Nanobody design against an Electrothrix lipoic acid-binding regulatory protein

The target is the lipoic acid-binding regulatory protein from Electrothrix, or possibly one domain of it: MNEKISPKSLKGCKPEIHYPCVWQYKIIGMKRQTVQAALSEKLGDAPYSLSESRTSKQGKYISLNLELTVHNEEQRLYLYSALTADPSIKLVL

The starting nanobody, numbered sequentially along its chain: QVQLQESGGGTVQPGGSLKLSCSAAPERFSRFYTMGWFRQAPGQEREFVAGINKDGTKTYYADSVKGRFTISRDNAMNAVYLQMNSVKAEDTAVYYCAAGFAFAVAPREEDYQYWGQGTQVTVSS

Structure prediction before any mutation:
Amino acid sequence: MNEKISPKSLKGCKPEIHYPCVWQYKIIGMKRQTVQAALSEKLGDAPYSLSESRTSKQGKYISLNLELTVHNEEQRLYLYSALTADPSIKLVL
Amino acid sequence: QVQLQESGGGTVQPGGSLKLSCSAAPERFSRFYTMGWFRQAPGQEREFVAGINKDGTKTYYADSVKGRFTISRDNAMNAVYLQMNSVKAEDTAVYYCAAGFAFAVAPREEDYQYWGQGTQVTVSS
């Protein structure tokens, strides 16, 4: 009987992300090859998957889904920042 | 808030050895993917010395220290080390421990989010 962990205490709060977890980043860029080179530089030999989305906006850009395991919130936010700062990447969702 | 503390600095003769240590408080090093050592001599830019990935299986060294310095980590003891052997006068610098969430070890300062205060190493006869 543990009254401290009740479903009611979670009302009005955002769900917590449980780490480690698989996280998906949607990346908008111009060419898969240049995005993949930037990812290789940032991720080294960390395992990830990169797939193209069927939907491309305006035909000028491609949408890519990056999936990988992140181990804590700081790492997740760091990768978001590093990707958005890369000149070969137009947008990260 | 993570704080990194270097220790083990001091004066050493050319050809001698010195071991630097770095500890993180209050958190364990296992939260960081990358740990590294940088150094800065007076009037010079800070330069990469050595780096190590999360589980210690990949290490990287600046050419100037390769074969003489060894980086290691012990995540259970919350420690990172720099063993300095065959030291030279040009190794005189303030040595900084650094920690980051980058997935890959790289000699780029922007990949390290936390830095220690530095410990002085002086190589002199």

All structures and binding effects here are computed, and none has been measured.

1. With the swaps A102I, D111V and Q113W, all in CDR3, predicted binding is reduced relative to the start. Neither nanobody settles into a reliable position on the target, so contacts cannot explain the difference. The start remains the running best.

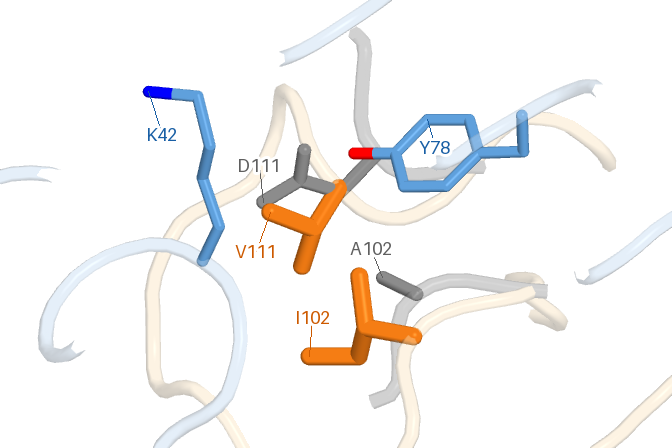
A102I and D111V near target Lys42 and Tyr78, with old side chains gray, new ones orange and target residues blue. Throughout, dashed lines are the polar contacts of just the one model drawn; the description keeps to bonds found in a majority of the models.

2. The mutant carrying R31Q in CDR1 and D111E in CDR3 is a better predicted binder and becomes the running best. A well-defined complex appears, in which binder Gln31 makes a backbone hydrogen bond with target Asn72 and binder Glu111 hydrogen-bonds to Tyr78 on a target helix. Glutamate's extra methylene may supply the necessary reach, though this mutant cannot separate the two swaps.

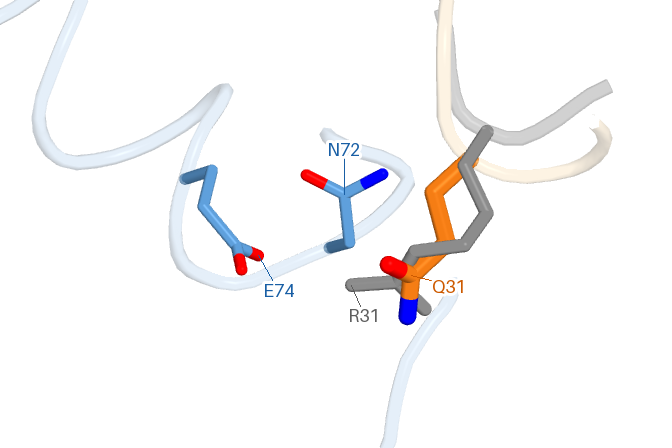
R31Q beside target Asn72 and Glu74.

3. Combining Q31N, F101T and F103S makes predicted binding much weaker, and no dependable placement survives. In the running best, binder Phe101 rests against target Glu74 and Gln75, while binder Phe103 covers a largely nonpolar patch of Leu43, Ala46, Leu68, Gln75 and Leu79. Trading both rings for small polar groups probably removes too much packing, although shortening residue 31 may also contribute.

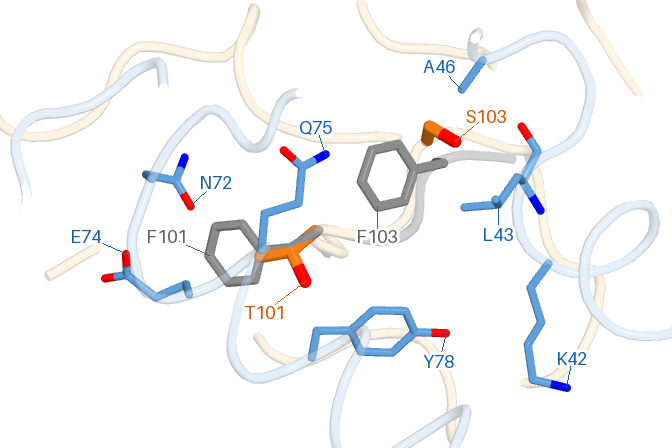
F103S and F101T laid onto the earlier design's pose, near target Leu43, Ala46, Glu74 and Gln75.

4. F101Y, A104H and R108K together give a far poorer predicted binder, with no clear docking position. The swaps add a hydroxyl to the binder's packed Phe101 ring, enlarge Ala104 where it grazes target residues Glu41 to Gly44, and shorten Arg108, which forms a salt bridge with target Glu41. Any of these could be responsible.

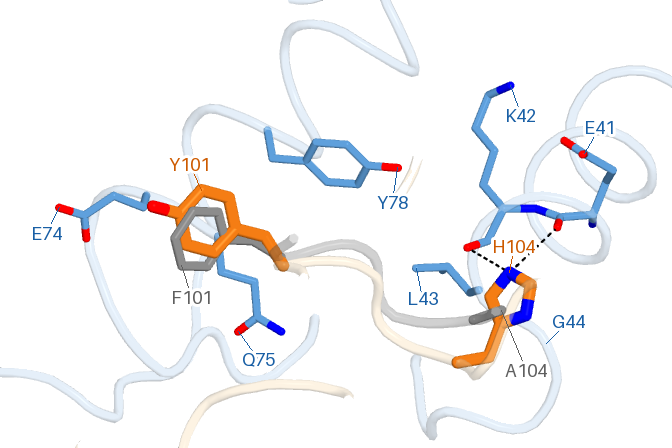
F101Y and A104H with target Glu41 to Gly44, Glu74, Gln75 and Tyr78.

5. With F103L alone, predicted binding is improved, and the swap is carried forward. The leucine keeps contact with target Leu43, Ala46 and Gln75 but gives up Leu68 and Leu79. Elsewhere, binder Tyr114 gains a hydrogen bond to target Glu74, and binder Tyr33 stops packing against Gln75. The smaller footprint does not explain the gain, though the patch evidently accepts a nonaromatic side chain.

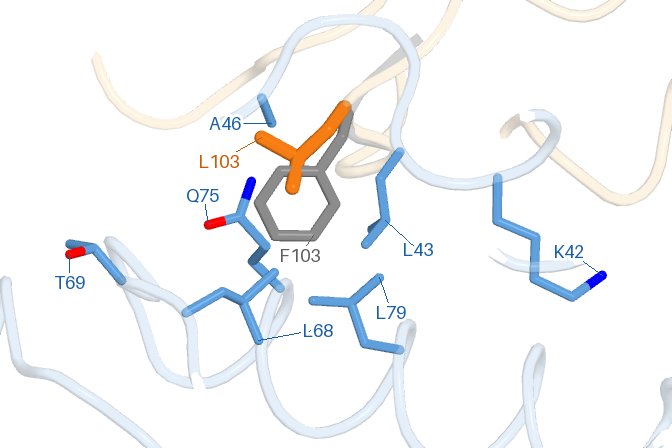
F103L among target Leu43, Ala46, Leu68, Gln75 and Leu79.

6. The single swap L103V greatly reduces predicted binding. The modelled complex, in which binder Leu103 meets target Leu43, Ala46 and Gln75, becomes uncertain. Valine is also hydrophobic, but it is shorter and branches next to the backbone, so this position probably needs reach as well as nonpolar character.

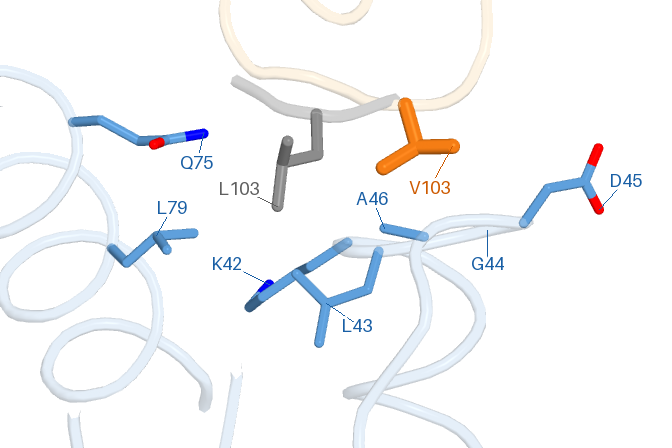
L103V facing target Leu43, Ala46 and Gln75.

7. For K58R in CDR2, joined by L103F and A104W, predicted binding is far weaker. Binder Arg58 preserves the salt bridge to target Asp45, Phe103 reaches Leu68, Val70 and Leu79, and Trp104 lies against Leu43 and Gly44. However, the nanobody shifts. Its Ala102 gains a backbone hydrogen bond with target Gln75, but its Phe101 loses one, its Arg28 loses a salt bridge to Glu74, and its Tyr33 loses a hydrogen bond to His71. Two adjacent rings may win local packing at the expense of the wider fit.

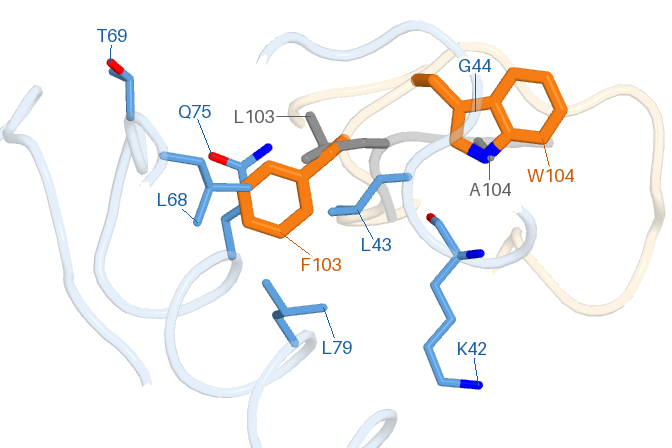
L103F and A104W against target Leu43, Gly44, Leu68, Gln75 and Leu79.

8. Pairing F101Y with L103E yields a much poorer predicted binder that cannot be placed reliably. The running best uses Phe101 to pack against target Asn72, Glu74, Gln75 and Tyr78, and Leu103 to cover Leu43 and Ala46. Burying a carboxylate on that nonpolar surface should be costly, but the tyrosine may share the blame.

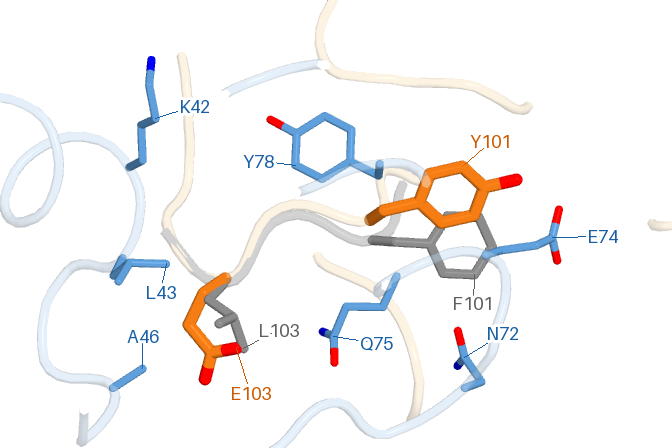
F101Y and L103E laid onto the earlier design's pose, near target Leu43, Ala46, Gln75 and Tyr78.

9. When E111D restores the starting aspartate, predicted binding is sharply reduced and the defined complex is lost. The charge is the same, which points to length: binder Glu111 reaches target Tyr78 for a hydrogen bond, and aspartate probably falls short. This suggests that D111E mattered in mutant 2.

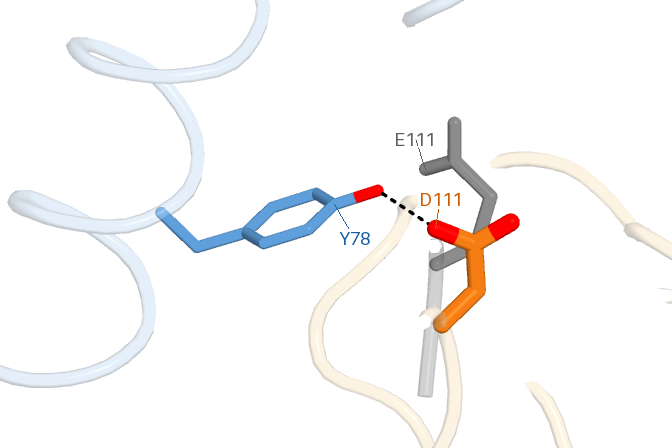
E111D beside target Tyr78.

10. A mutant with F101Y and A104H shows much weaker predicted binding, again without a settled position. Binder Arg108 is intact this time, so this pair can do the damage without R108K. The hydroxyl may disturb the ring's fit around target Gln75, or the histidine may crowd Glu41 to Gly44.

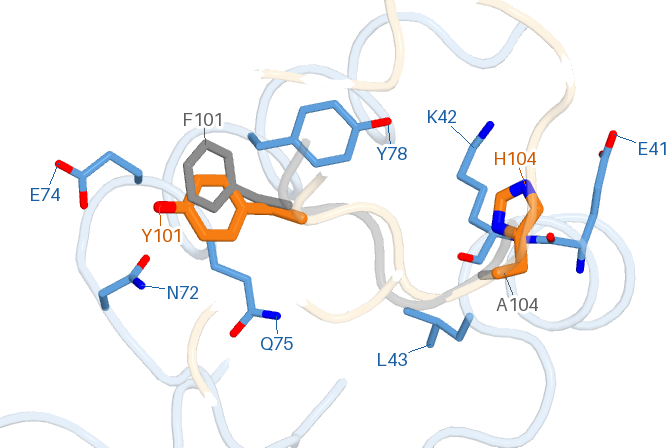
F101Y and A104H near target Glu41, Lys42, Leu43, Gln75 and Tyr78.

11. Predicted binding is greatly reduced by Y33R in CDR1 together with F101Y, and the placement becomes unreliable. Binder Tyr33 both packs against and hydrogen-bonds to His71 in a target loop, a pairing that a flexible, charged arginine may not reproduce. F101Y has now appeared in four mutants with large predicted losses, which makes it suspect, though always in company.

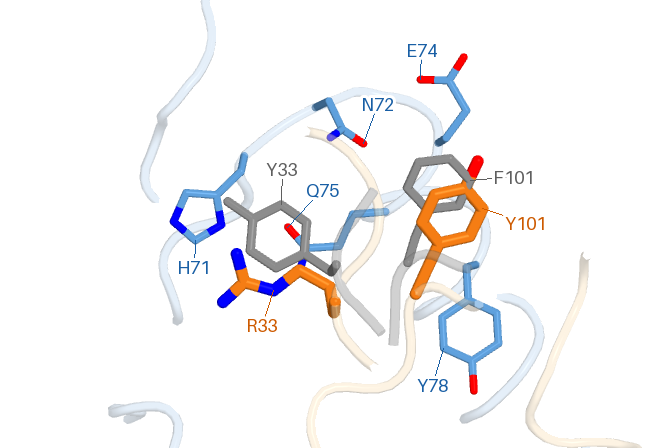
F101Y and Y33R with target His71, Asn72, Glu74, Gln75 and Tyr78.

12. Y33S and A104F produce a far poorer predicted binder with no trustworthy docking position. Serine keeps a hydroxyl but lacks the ring and length that bring binder Tyr33 to target His71. Phenylalanine puts a rigid ring beside target Glu41 to Gly44, where alanine makes only light contact. Either could be at fault, and the Leu103 design remains the running best.

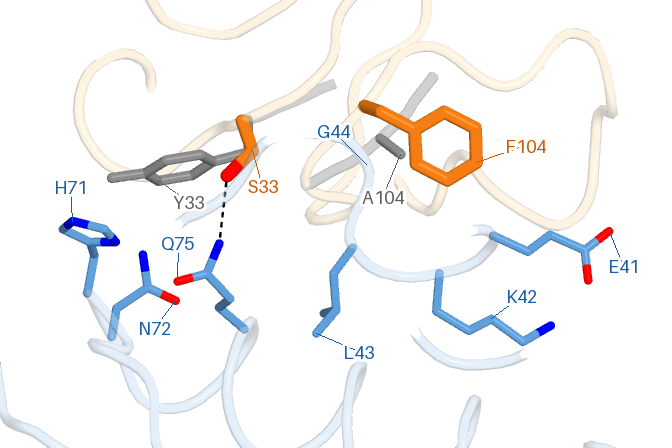
A104F and Y33S near target Glu41 to Gly44 and His71.

13. With Q31R, L103W and A104R, predicted binding is stronger, and all three enter the running best. Binder Trp103 extends the leucine's contacts to target Leu68, Val70, Tyr78 and Leu79. Binder Arg104 lies along Lys42 and Leu43 and hydrogen-bonds to the backbone of Glu41; its flexibility may suit this helix end better than a ring. Binder Arg31 keeps the backbone bond with Asn72, packs against it and adds a salt bridge to Glu74. The binder's Tyr33 and Glu111 gain packing on Gln75 and Tyr78 respectively, while its Tyr114 loses the bond to Glu74. No single swap can be credited.

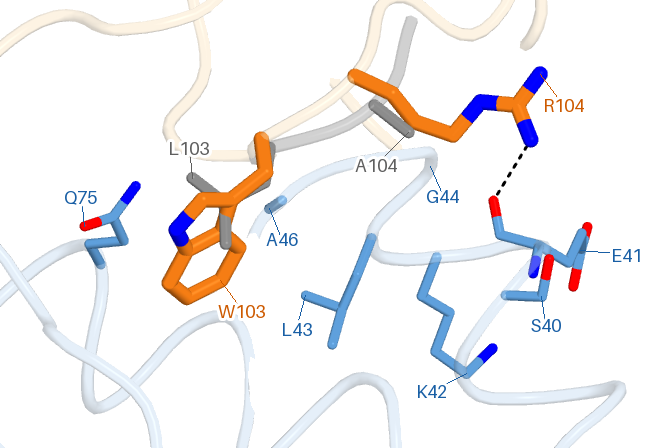
L103W and A104R against target Glu41, Lys42, Leu43, Ala46 and Gln75.

14. R31Q plus P107R improves predicted binding, giving a new running best. Binder Gln31 retains the backbone bond with target Asn72 but gives up arginine's packing and its salt bridge to Glu74. Binder residue 107 has no lasting target contact as either proline or arginine. The gains lie elsewhere: binder Arg104 forms a salt bridge with Glu41, and binder Tyr114 hydrogen-bonds to and packs against Glu74. Removing the proline may let CDR3 adjust, or removing Arg31 may free Glu74 for the tyrosine.

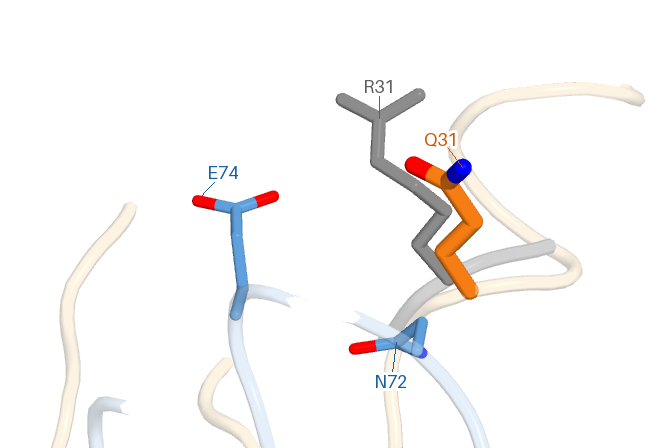
R31Q next to target Asn72 and Glu74.

15. The aromatic swaps Y33F, F101W and W103F make a poorer predicted binder. Without its hydroxyl, binder residue 33 loses steady contact with the target. Binder Trp101 packs on the same residues as phenylalanine but lacks the backbone bond with Gln75, and Phe103 misses Val70 and Tyr78. Binder Phe29 and Phe32 pick up packing on Glu74 and His71, yet the polar links from binder Arg28, Gln31 and Glu111 vanish, and Glu111 sits near the like-charged target Glu41. The new packing apparently cannot make up for these losses.

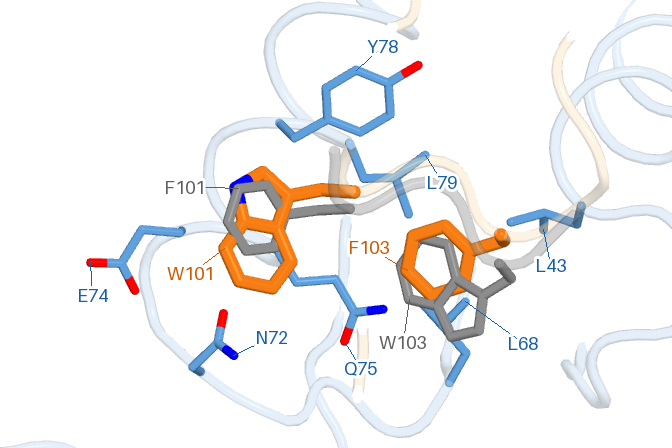
W103F and F101W among target Leu43, Leu68, Gln75, Tyr78 and Leu79.

16. After A102F, W103P and R108K, predicted binding is much weaker and no firm placement remains. Proline removes the binder's broadest contact, Trp103, and constrains the loop. Phenylalanine may be too large where binder Ala102 meets target Tyr78, and lysine may pair less well than arginine with target Glu41. The effects cannot be separated.

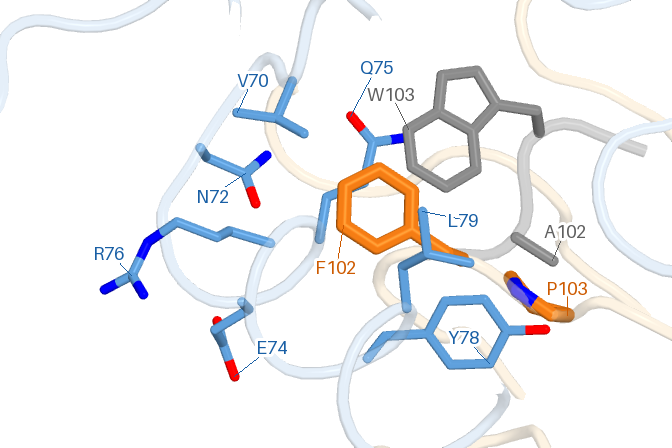
W103P and A102F laid onto the earlier design's pose, near target Val70, Gln75, Tyr78 and Leu79.

The best design overall is mutant 14, a far better predicted binder than the start, with a confidently modelled interface. It carries R31Q, F103W, A104R, P107R and D111E.

Its sequence: QVQLQESGGGTVQPGGSLKLSCSAAPERFSQFYTMGWFRQAPGQEREFVAGINKDGTKTYYADSVKGRFTISRDNAMNAVYLQMNSVKAEDTAVYYCAAGFAWRVARREEEYQYWGQGTQVTVSS

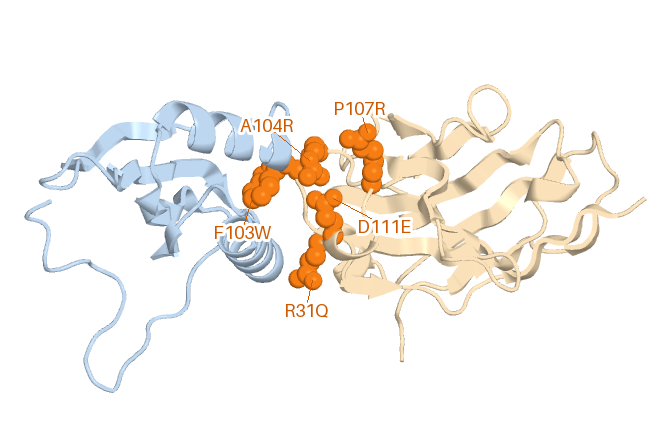
The whole final complex, with the target pale blue, the binder pale orange and side chains that differ from the start as orange spheres.

The predictions favor a CDR3 that covers the target's nonpolar patch around Leu43, Ala46, Leu68, Val70 and Leu79. Binder position 103 needs a large hydrophobic side chain: leucine works, and tryptophan covers the most. Beside it, the favored binder residues are Phe101 against target Gln75 and its neighbors, and a small Ala102 against Tyr78.

Around this core, the predictions favor long polar side chains. Binder Glu111 reaches target Tyr78, while binder Arg104, Arg108, Lys58 and Arg28 meet the target's acidic Glu41, Asp45 and Glu74. Binder Tyr33, Gln31 and Tyr114 add hydrogen bonds with target His71, Asn72 and Glu74 respectively.

The clearest things to avoid in the binder are valine at 103 and aspartate at 111, each a large predicted loss on its own. Polar residues or proline at 103, rings at 104, replacements for Phe101 or Tyr33, and lysine at 108 also look unfavorable, though they appear only alongside other swaps.